# Tuning a nanobody against a helical face of Gillisia ribonuclease Z

How do you cover hydrophobic side chains that are surrounded by charges? This site on ribonuclease Z from Gillisia mixes leucines and a methionine with many carboxylates and a lysine. A binder has to bury the oily parts without stranding a charge or crowding the acids with its own.

The target, possibly a single domain of the enzyme: MKITRKEEFIVLKDNKNNLVDFAERITENYSDYRNDNVIVDLLNYENFDIKDALLFLEISNIHRAEKKSFVIVNSNISIDVIPDELIVVPSLLEAGDIIKMEDLERELGF

The starting nanobody: DVQLVESGGGSVQAGGSLRLSCAASGRTFDIELMAWFRQAPGKEREFVVAILTRSGYTSYADSVKGRFTISVDNAKDTVYLQMNSLKPEDTAVYYCAANLRDTPSSIENFYWGLGTQVTVSS

Structure prediction before any mutation:
């Protein structure tokens, strides 16, 4: 798993081409980024579908309950099939934008 | 550094409209979020609206939804606040704010204008 740290968030990317193991390692290592806004970069997965997205739903819900952002980046899935609780956007730029607004909204009490 | 200059404030009767402008200068390419806040006498500064300048995504305070509209002109590095159906409780100094890329969107990291007065009389 590759970790890239930015001022506003961290980016987690799988380098082993095993999505289930990647999702499990994110959960197992959660204490390391519990206080960070998280982007999960899945742009390398061309056959990403709802079953794959749901691997992240539980850890996403846990992280959002801790008042942090959790955003999946993939350009190959229709947003229409994704649960409202899970945020999937097609680019890292859009993920960064969402986190910026969510951080502001959290500071303001929304 | 970024400098922000508000304009367009003034006095109107209830039910009227005003359009505020905020012109940015300096490191304007780095601006990712612009916002309006307001402060009435004796009250804390309160959020009005924010816009992500690249995508156009907005977030409004409940008290102004449906009456206020924010927009951005990136060619002029200017954000606008169209205020319709104004009420006496909208009376405040209105402040423009900006937040830069690679900077947390916390109020402590915002650049602020000096403000423009809006007065709404009955």
């Amino acid at each position: 798993m590759k970790i890239t740290r930015k001022e506003e968030f961290i980016v987690l990317k799988d380098n082993k081409n095993n999505l289930v193991d990647f999702a499990e390692r994110i959960t197992e290592n959660y204490s390391d980024y519990r206080n960070d806004n998280v982007i999960v970069d899945l742009l390398n997965y061309e056959n990403f579908d709802i079953k794959d997205a749901l691997l992240f739903l539980e850890i996403s819900n846990i992280h959002r309950a801790e008042k942090k952002s959790f955003v999946i980046v993939n350009s190959n899935i229709s947003i229409d099939v994704i649960p409202d609780e899970l945020i999937v956007v097609p680019s890292l730029l859009e993920a960064g934008d969402i986190i910026k607004m969510e951080d502001l909204e959290r500071e303001l009490g929304f | 550094d970024v400098q922000l200059v508000e304009s367009g404030g003034g006095s109107v009767q209830a039910g009227g409209s005003l359009r505020l402008s905020c012109a940015a200068s300096g490191r304007t390419f780095d601006i990712e979020l612009m916002a309006w806040f307001r402060q009435a006498p004796g009250k804390e500064r309160e959020f009005v609206v924010a816009i992500l300048t690249r995508s156009g995504y907005t977030s409004y305070a409940d008290s102004v939804k449906g009456r206020f509209t924010i927009s951005v002109d990136n060619a002029k590095d200017t954000v606008y606040l169209q205020m319709n159906s104004l009420k006496p409780e909208d009376t405040a100094v209105y402040y423009c704010a900006a937040n830069l890329r690679d900077t947390p969107s916390s109020i402590e990291n915002f650049y602020w204008g000096l403000g423009t007065q809006v007065t709404v009389s009955s």

Numbering runs sequentially along each chain rather than following an antibody scheme. Target residues are always labelled as such, and all others belong to the binder. Every structure and binding outcome here comes from a model, not from a measurement.

At the start, CDR1 and CDR3 surround target Lys100, CDR2 covers target Met101, and framework Phe37 and Phe47 rest against target Leu108. Each step modifies the current lead and is compared with it.

## Step 1: T103V, S106T

Predicted binding is essentially unchanged, so the starting design remains the lead. Position 103 hydrogen-bonds to target Lys100 through its backbone, which valine does as well as threonine. Thr106 still touches target Glu107, but the hydrogen bonds from Ser106 and the Ile107 backbone disappear, apparently at little net cost.

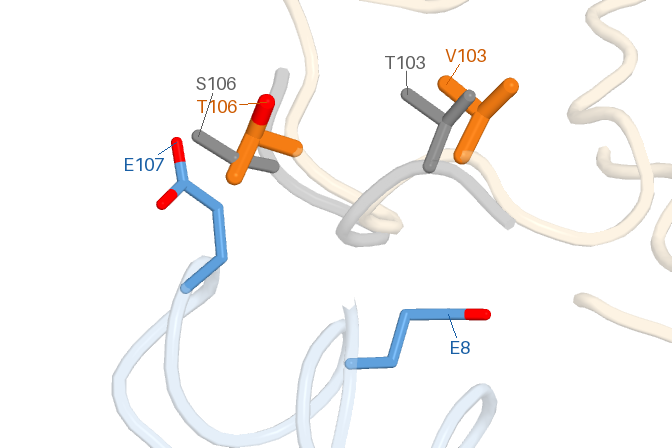
T103V and S106T with target Glu8 and Glu107, showing old side chains in gray, new ones in orange and target residues in blue. These views use one predicted model apiece and draw its polar contacts as dashes; a bond that most other predictions lack is treated as absent in the text.

## Step 2: L52K, Y57S, T58M, N99Y

Computed binding goes down sharply. Leu52 and Tyr57 had covered target Met101, while Asn99 hydrogen-bonded to target Lys100. The nanobody now docks differently, with Lys52 salt-bridging target Glu105 and Tyr99 against target Met101. The new ion pair does not seem to replace the original fit.

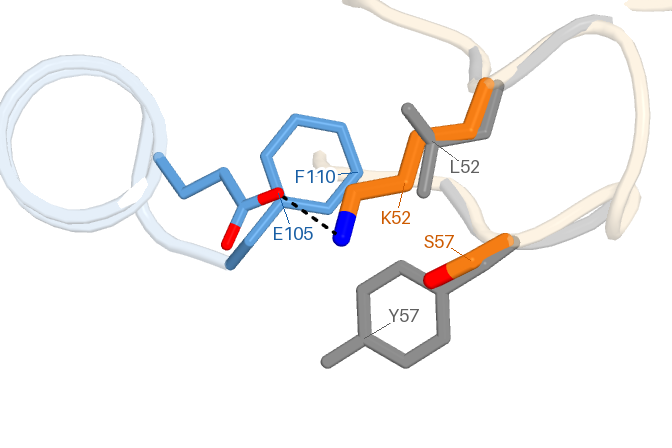
L52K and Y57S with target Glu105 and Phe110, the old binder laid onto the new pose.

## Step 3: S55K, N99R

This variant is expected to be a much weaker binder, and the model cannot place it reliably. Ser55 only grazed target Asp97, but Asn99 hydrogen-bonded to target Lys100. Arginine there would put two positive charges together, a plausible cause, though S55K may contribute.

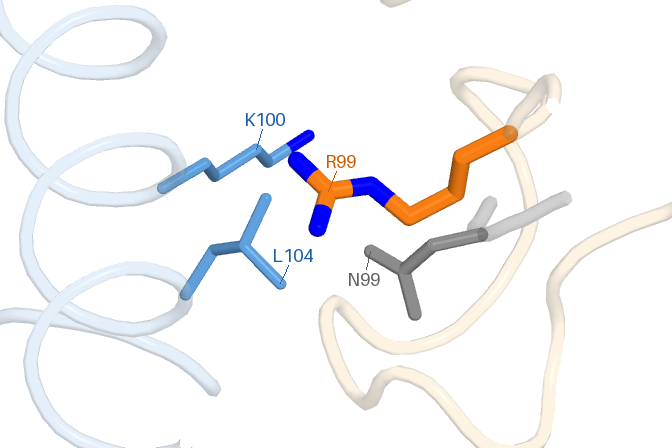
N99R with target Lys100 and Leu104.

## Step 4: L33F, I51V, R54E, I107Y

Predicted binding is reduced. Leu33 reached target Lys100, Met101 and Leu104, whereas Phe33 keeps only the last. Glu54 loses the contact with target Leu93, and Tyr107 shifts from target Glu107 to Leu108. Asn99 and the Leu100 backbone also release target Lys100, perhaps because the rigid ring at 33 fits poorly.

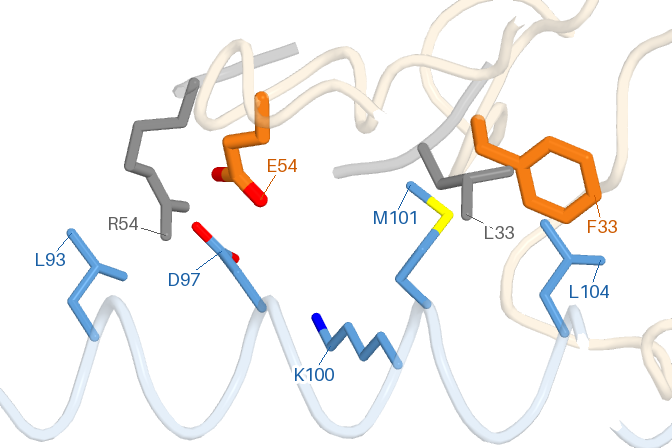
L33F and R54E with target Leu93, Asp97, Lys100, Met101 and Leu104.

## Step 5: L33V, L52R, S59Y

Together these are expected to hurt badly, and no dependable binding mode emerges. All three original residues touched target Met101, and Ser59 also hydrogen-bonded to target Glu105. Shortening one, charging another and enlarging the third probably spoils the pocket around the methionine.

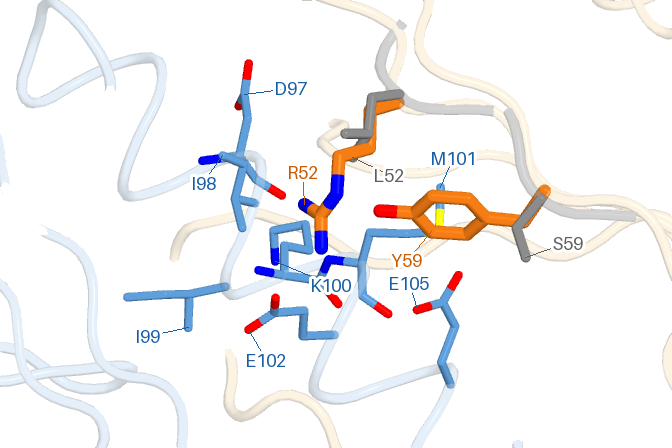
L52R and S59Y, laid onto the earlier design's pose, with target Asp97 through Glu102 and Glu105.

## Step 6: A50M, S59G

Computed binding falls steeply, leaving the docking uncertain. Ala50 sat against target Met101, where a long side chain may not fit. Glycine at 59 also removes the hydroxyl that bonded to target Glu105.

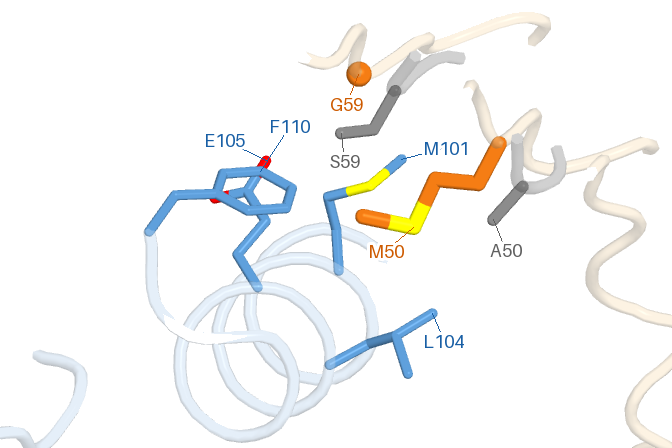
A50M and S59G with target Met101, Leu104, Glu105 and Phe110.

## Step 7: I51L, S55E, L100P, S105A

The result is expected to be a weaker binder. Pro100 loses the backbone hydrogen bond to target Lys100, and Ala105 cannot make the serine's bonds to the backbone of target Lys100 and Leu104. Glu55 gains contact but brings its negative charge beside target Asp97. Position 51 remains marginal.

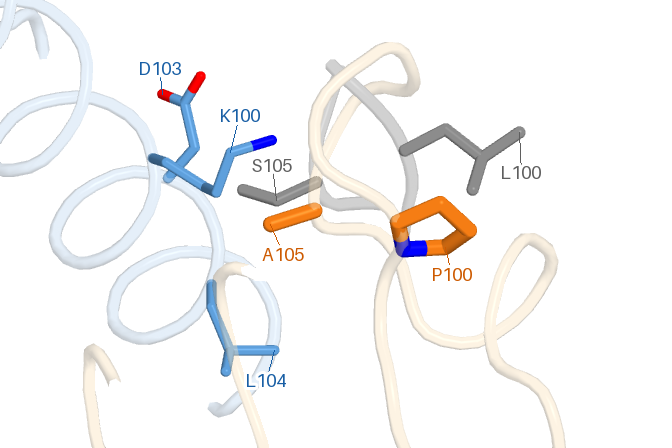
S105A and L100P with target Lys100, Asp103 and Leu104.

## Step 8: E32D, D102G

Predicted binding is improved, and this becomes the current lead. Both original acids lay near target Glu8. Asp32 keeps the salt bridge to target Lys100, although it now neighbours target Asp97. Gly102 replaces a repulsion with a backbone hydrogen bond to target Glu8. That looks like the clearer benefit, but the substitutions are not separated.

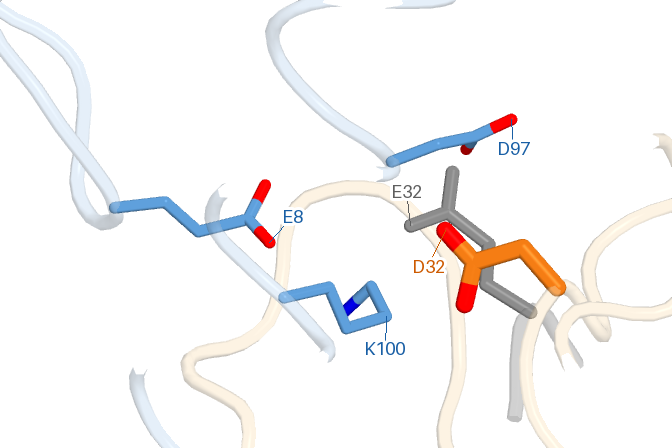
E32D with target Glu8, Asp97 and Lys100.

## Step 9: S55T, T103V, I107L

Computed binding holds about level, and the lead stays. Thr55 only brushes target Asp97, and Val103 preserves the backbone bond to target Lys100. Leu107 gives up a backbone bond to target Glu107 while reaching target Leu108, seemingly an even trade.

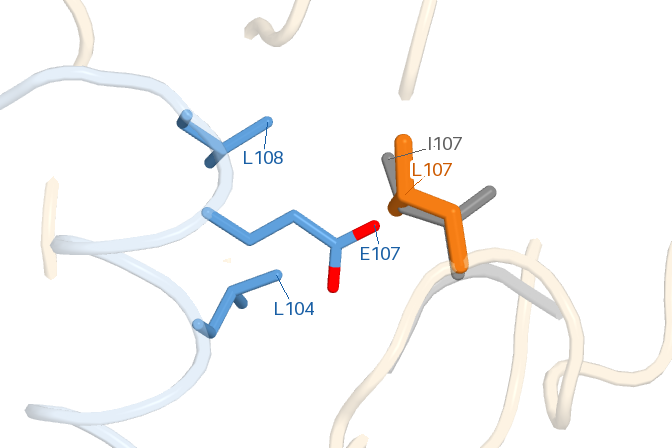
I107L with target Leu104, Glu107 and Leu108.

## Step 10: D32E, L52F, S106G, I107L

Computed binding goes down. Glu32 keeps its salt bridge but sits near both target Glu8 and Asp97, and Gly106 loses the hydrogen bond to target Glu107. Phe52 adds contact with target Lys100, yet Leu33 loses target Lys100 and Leu104, and Ala50 loses target Met101. The ring may be prying its neighbours away.

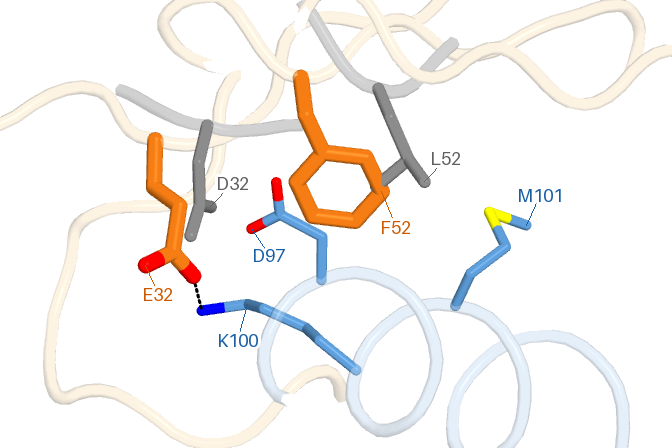
L52F and D32E with target Asp97, Lys100 and Met101.

## Step 11: L52S, Y57D, L100G, S105N

Predicted binding is reduced, and the nanobody moves to another pose. Ser52 and Asp57 no longer cover target Met101, Gly100 leaves the interface, and Asn105 trades target Lys100 for a hydrogen bond to target Arg64. Removing so much hydrophobic surface probably loosens the original arrangement.

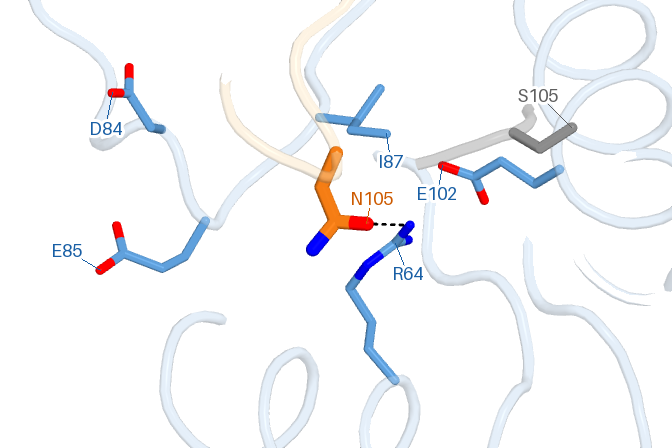
S105N with target Arg64, Asp84, Glu85, Ile87 and Glu102, the old binder laid onto the new pose.

## Step 12: Y57F, S59P, L100T, F110G

A far weaker binder is predicted, with no trustworthy placement. Gly110 removes the ring that lay on target Leu104. Pro59 cannot make the serine's bond to target Glu105 and may distort its strand. The shares of Y57F and L100T are unknown.

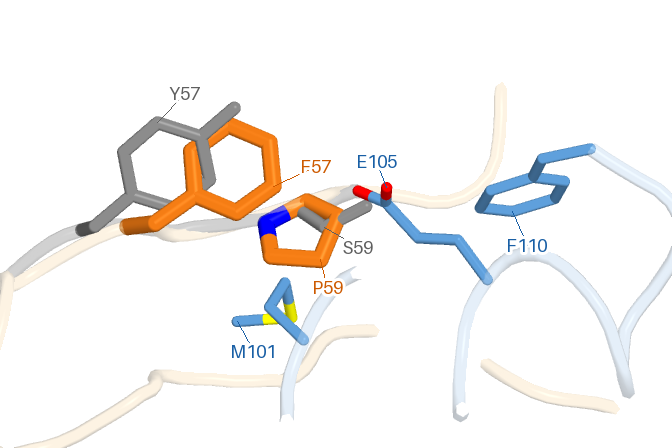
S59P and Y57F, laid onto the earlier design's pose, with target Met101, Glu105 and Phe110.

## Step 13: S55T, S105P, S106R

Computed binding goes up, making this the current lead. Pro105 exchanges a hydrogen bond for contact with target Lys100, Asp103 and Leu104, and may stiffen CDR3. Arg106 lies along target Glu107, a good charge match, though no salt bridge appears.

Thr55 now touches target Leu93 and Glu94 and hydrogen-bonds to target Asp97, while Tyr57 leaves target Met101 to bond with target Glu94. S55T was part of the neutral step 9, so its contacts seem to depend on context.

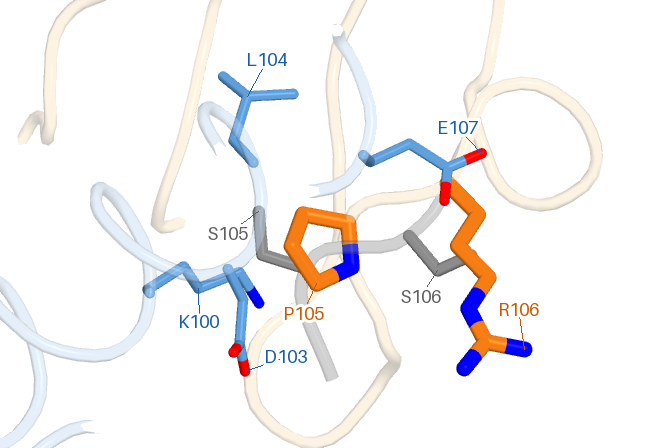
S105P and S106R with target Lys100, Asp103, Leu104 and Glu107.

## Step 14: Y57F, N99S

This pair is expected to hurt. Without a hydroxyl, Phe57 loses the bond to target Glu94 and only skims target Met101. Thr55 also loses its hold on target Leu93 and Asp97. Ser99 still bonds to target Lys100, so the contacts point more toward CDR2.

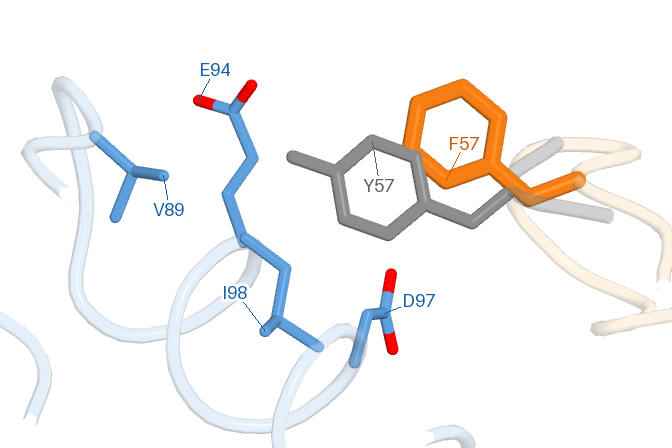
Y57F with target Val89, Glu94, Asp97 and Ile98.

## Step 15: F29S, M34R, T103V, R106P

Predicted binding is reduced. Pro106 retains little of the arginine's contact with target Glu107, and Tyr57 returns from target Glu94 to Met101. Val103 keeps its backbone bond. Positions 29 and 34 make no steady contact before or after, so any harm there would be indirect, perhaps through CDR1 folding.

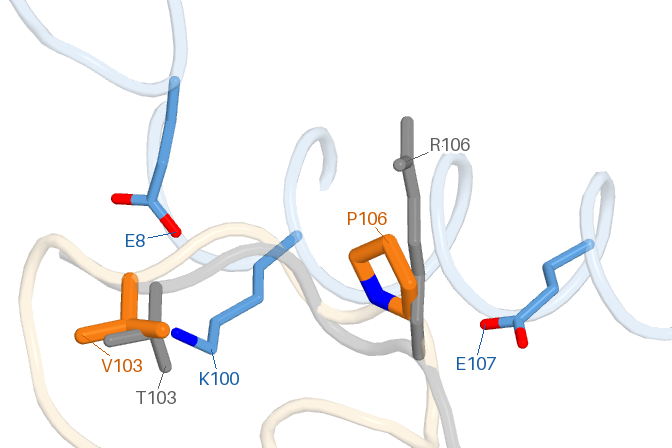
T103V and R106P with target Glu8, Lys100 and Glu107.

## Step 16: D32L, G102D, T103S, P105N

Computed binding drops a long way. Leu32 touches target Lys100 but cannot neutralize it. Asp102 and Ser103 lose the backbone bonds to target Glu8 and Lys100, respectively, and Asn105 gives up target Asp103 and Leu104. A new salt bridge from Arg101 to target Asp97 evidently does not compensate.

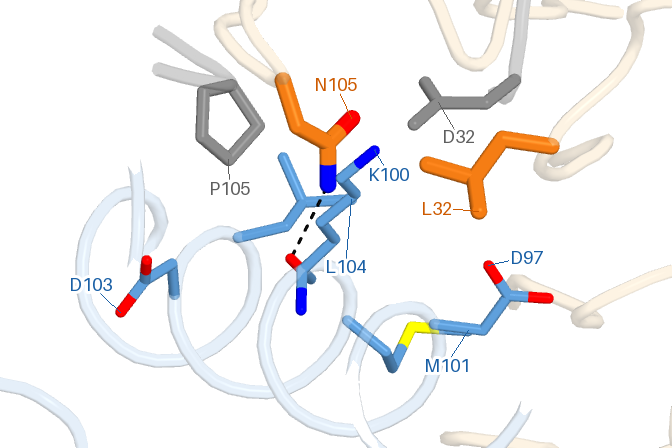
P105N and D32L with target Asp97, Lys100, Met101, Asp103 and Leu104.

## Step 17: I51F, R54N, S59I

This design is expected to bind more weakly. Ile59 gains contact with target Phe110 but cannot hydrogen-bond to target Glu105, and Ala50 loses target Met101. Asn54 adds a bond to target Asp97, while Phe51 makes no lasting contact. Covering a carboxylate without a polar partner may be the cost.

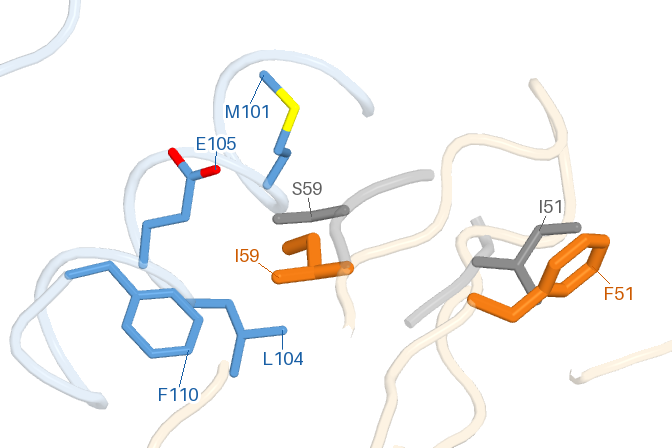
S59I and I51F with target Met101, Leu104, Glu105 and Phe110.

## Step 18: L52M, G56R, T103V, I107L

Predicted binding is improved, and the variant takes over as the current lead. Met52 keeps the leucine's contacts with target Asp97, Lys100 and Met101, and Val103 keeps its backbone bond. Leu107 reaches target Leu108, Leu33 regains target Leu104, and Tyr57 moves from target Glu94 to Met101.

T103V and I107L were also in the neutral step 9. Methionine's flexibility or Arg56's charge near an acidic surface might help, but Arg56 has no steady partner and the contacts do not settle it.

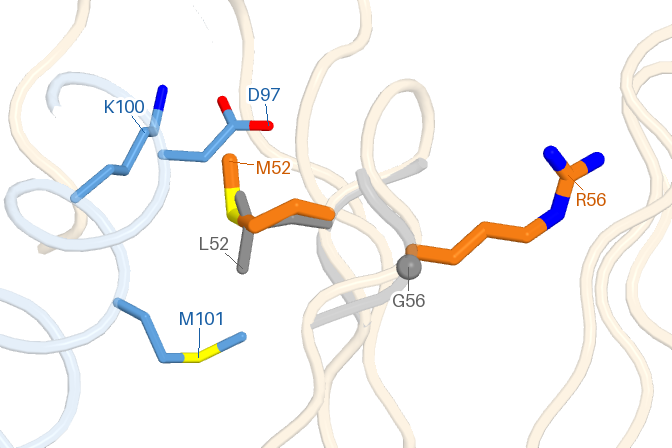
L52M and G56R with target Asp97, Lys100 and Met101.

## Step 19: S59K, P105W

Computed binding goes down heavily. Lys59 forms a salt bridge with target Glu105, but Trp105 loses the proline's contacts with target Asp103 and Leu104. Asp32 and Leu33 also pull back from target Lys100, suggesting that the added bulk unseats the centre of the interface.

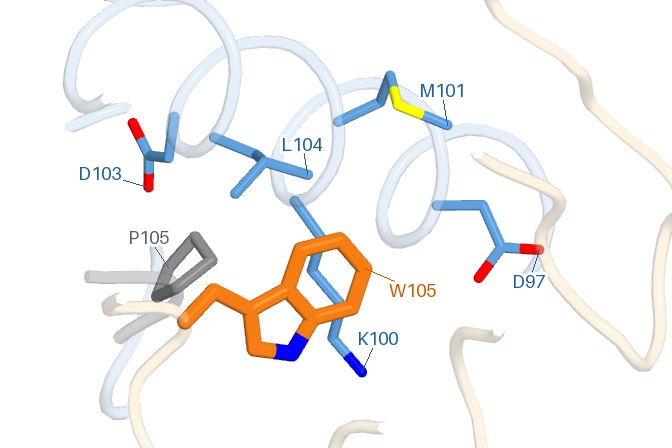
P105W with target Asp97, Lys100, Met101, Asp103 and Leu104.

## The final design

The step 18 design is the best overall, with a confidently modelled interface and much stronger predicted binding than the start. It carries E32D, L52M, S55T, G56R, D102G, T103V, S105P, S106R and I107L.

Its sequence: DVQLVESGGGSVQAGGSLRLSCAASGRTFDIDLMAWFRQAPGKEREFVVAIMTRTRYTSYADSVKGRFTISVDNAKDTVYLQMNSLKPEDTAVYYCAANLRGVPPRLENFYWGLGTQVTVSS

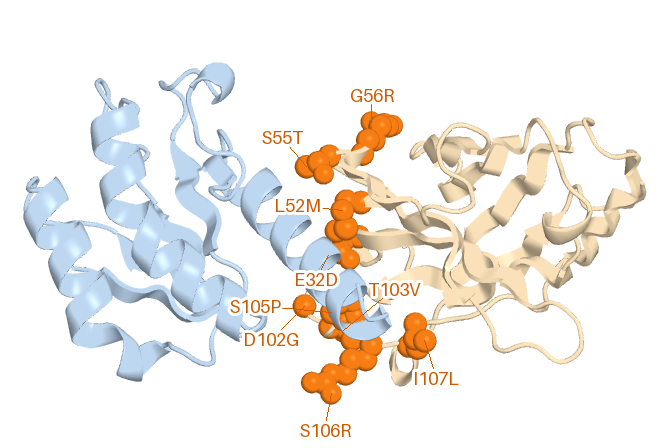
The final complex, with the target in pale blue, the binder in pale orange and side chains that differ from the start as orange spheres.

## What this target wants

The predictions favor surrounding target Lys100 with a short acid at 32, asparagine at 99, and backbone hydrogen bonds from 100 and 103. Compact Pro105 fits alongside, and Gly102 lets the backbone meet target Glu8.

Around target Met101, they favor a small residue at 50, leucine or methionine at 52, and tyrosine at 57. Ser59 supplies a small polar partner for target Glu105, and every variant replacing it fares worse, though always alongside other substitutions.

Leu33 and Phe110 cover target Leu104, while Phe37, Phe47 and Leu107 cover target Leu108. The acidic edges suit hydroxyls and positive charges, with Arg54 and Thr55 at target Asp97 and Arg106 beside target Glu107.

The predictions argue against acids at 55 or 102, charged residues at 52, and bulky side chains at 33, 50, 59, 99 or 105. They also discourage chasing a new salt bridge at the expense of the fit around target Lys100 and Met101.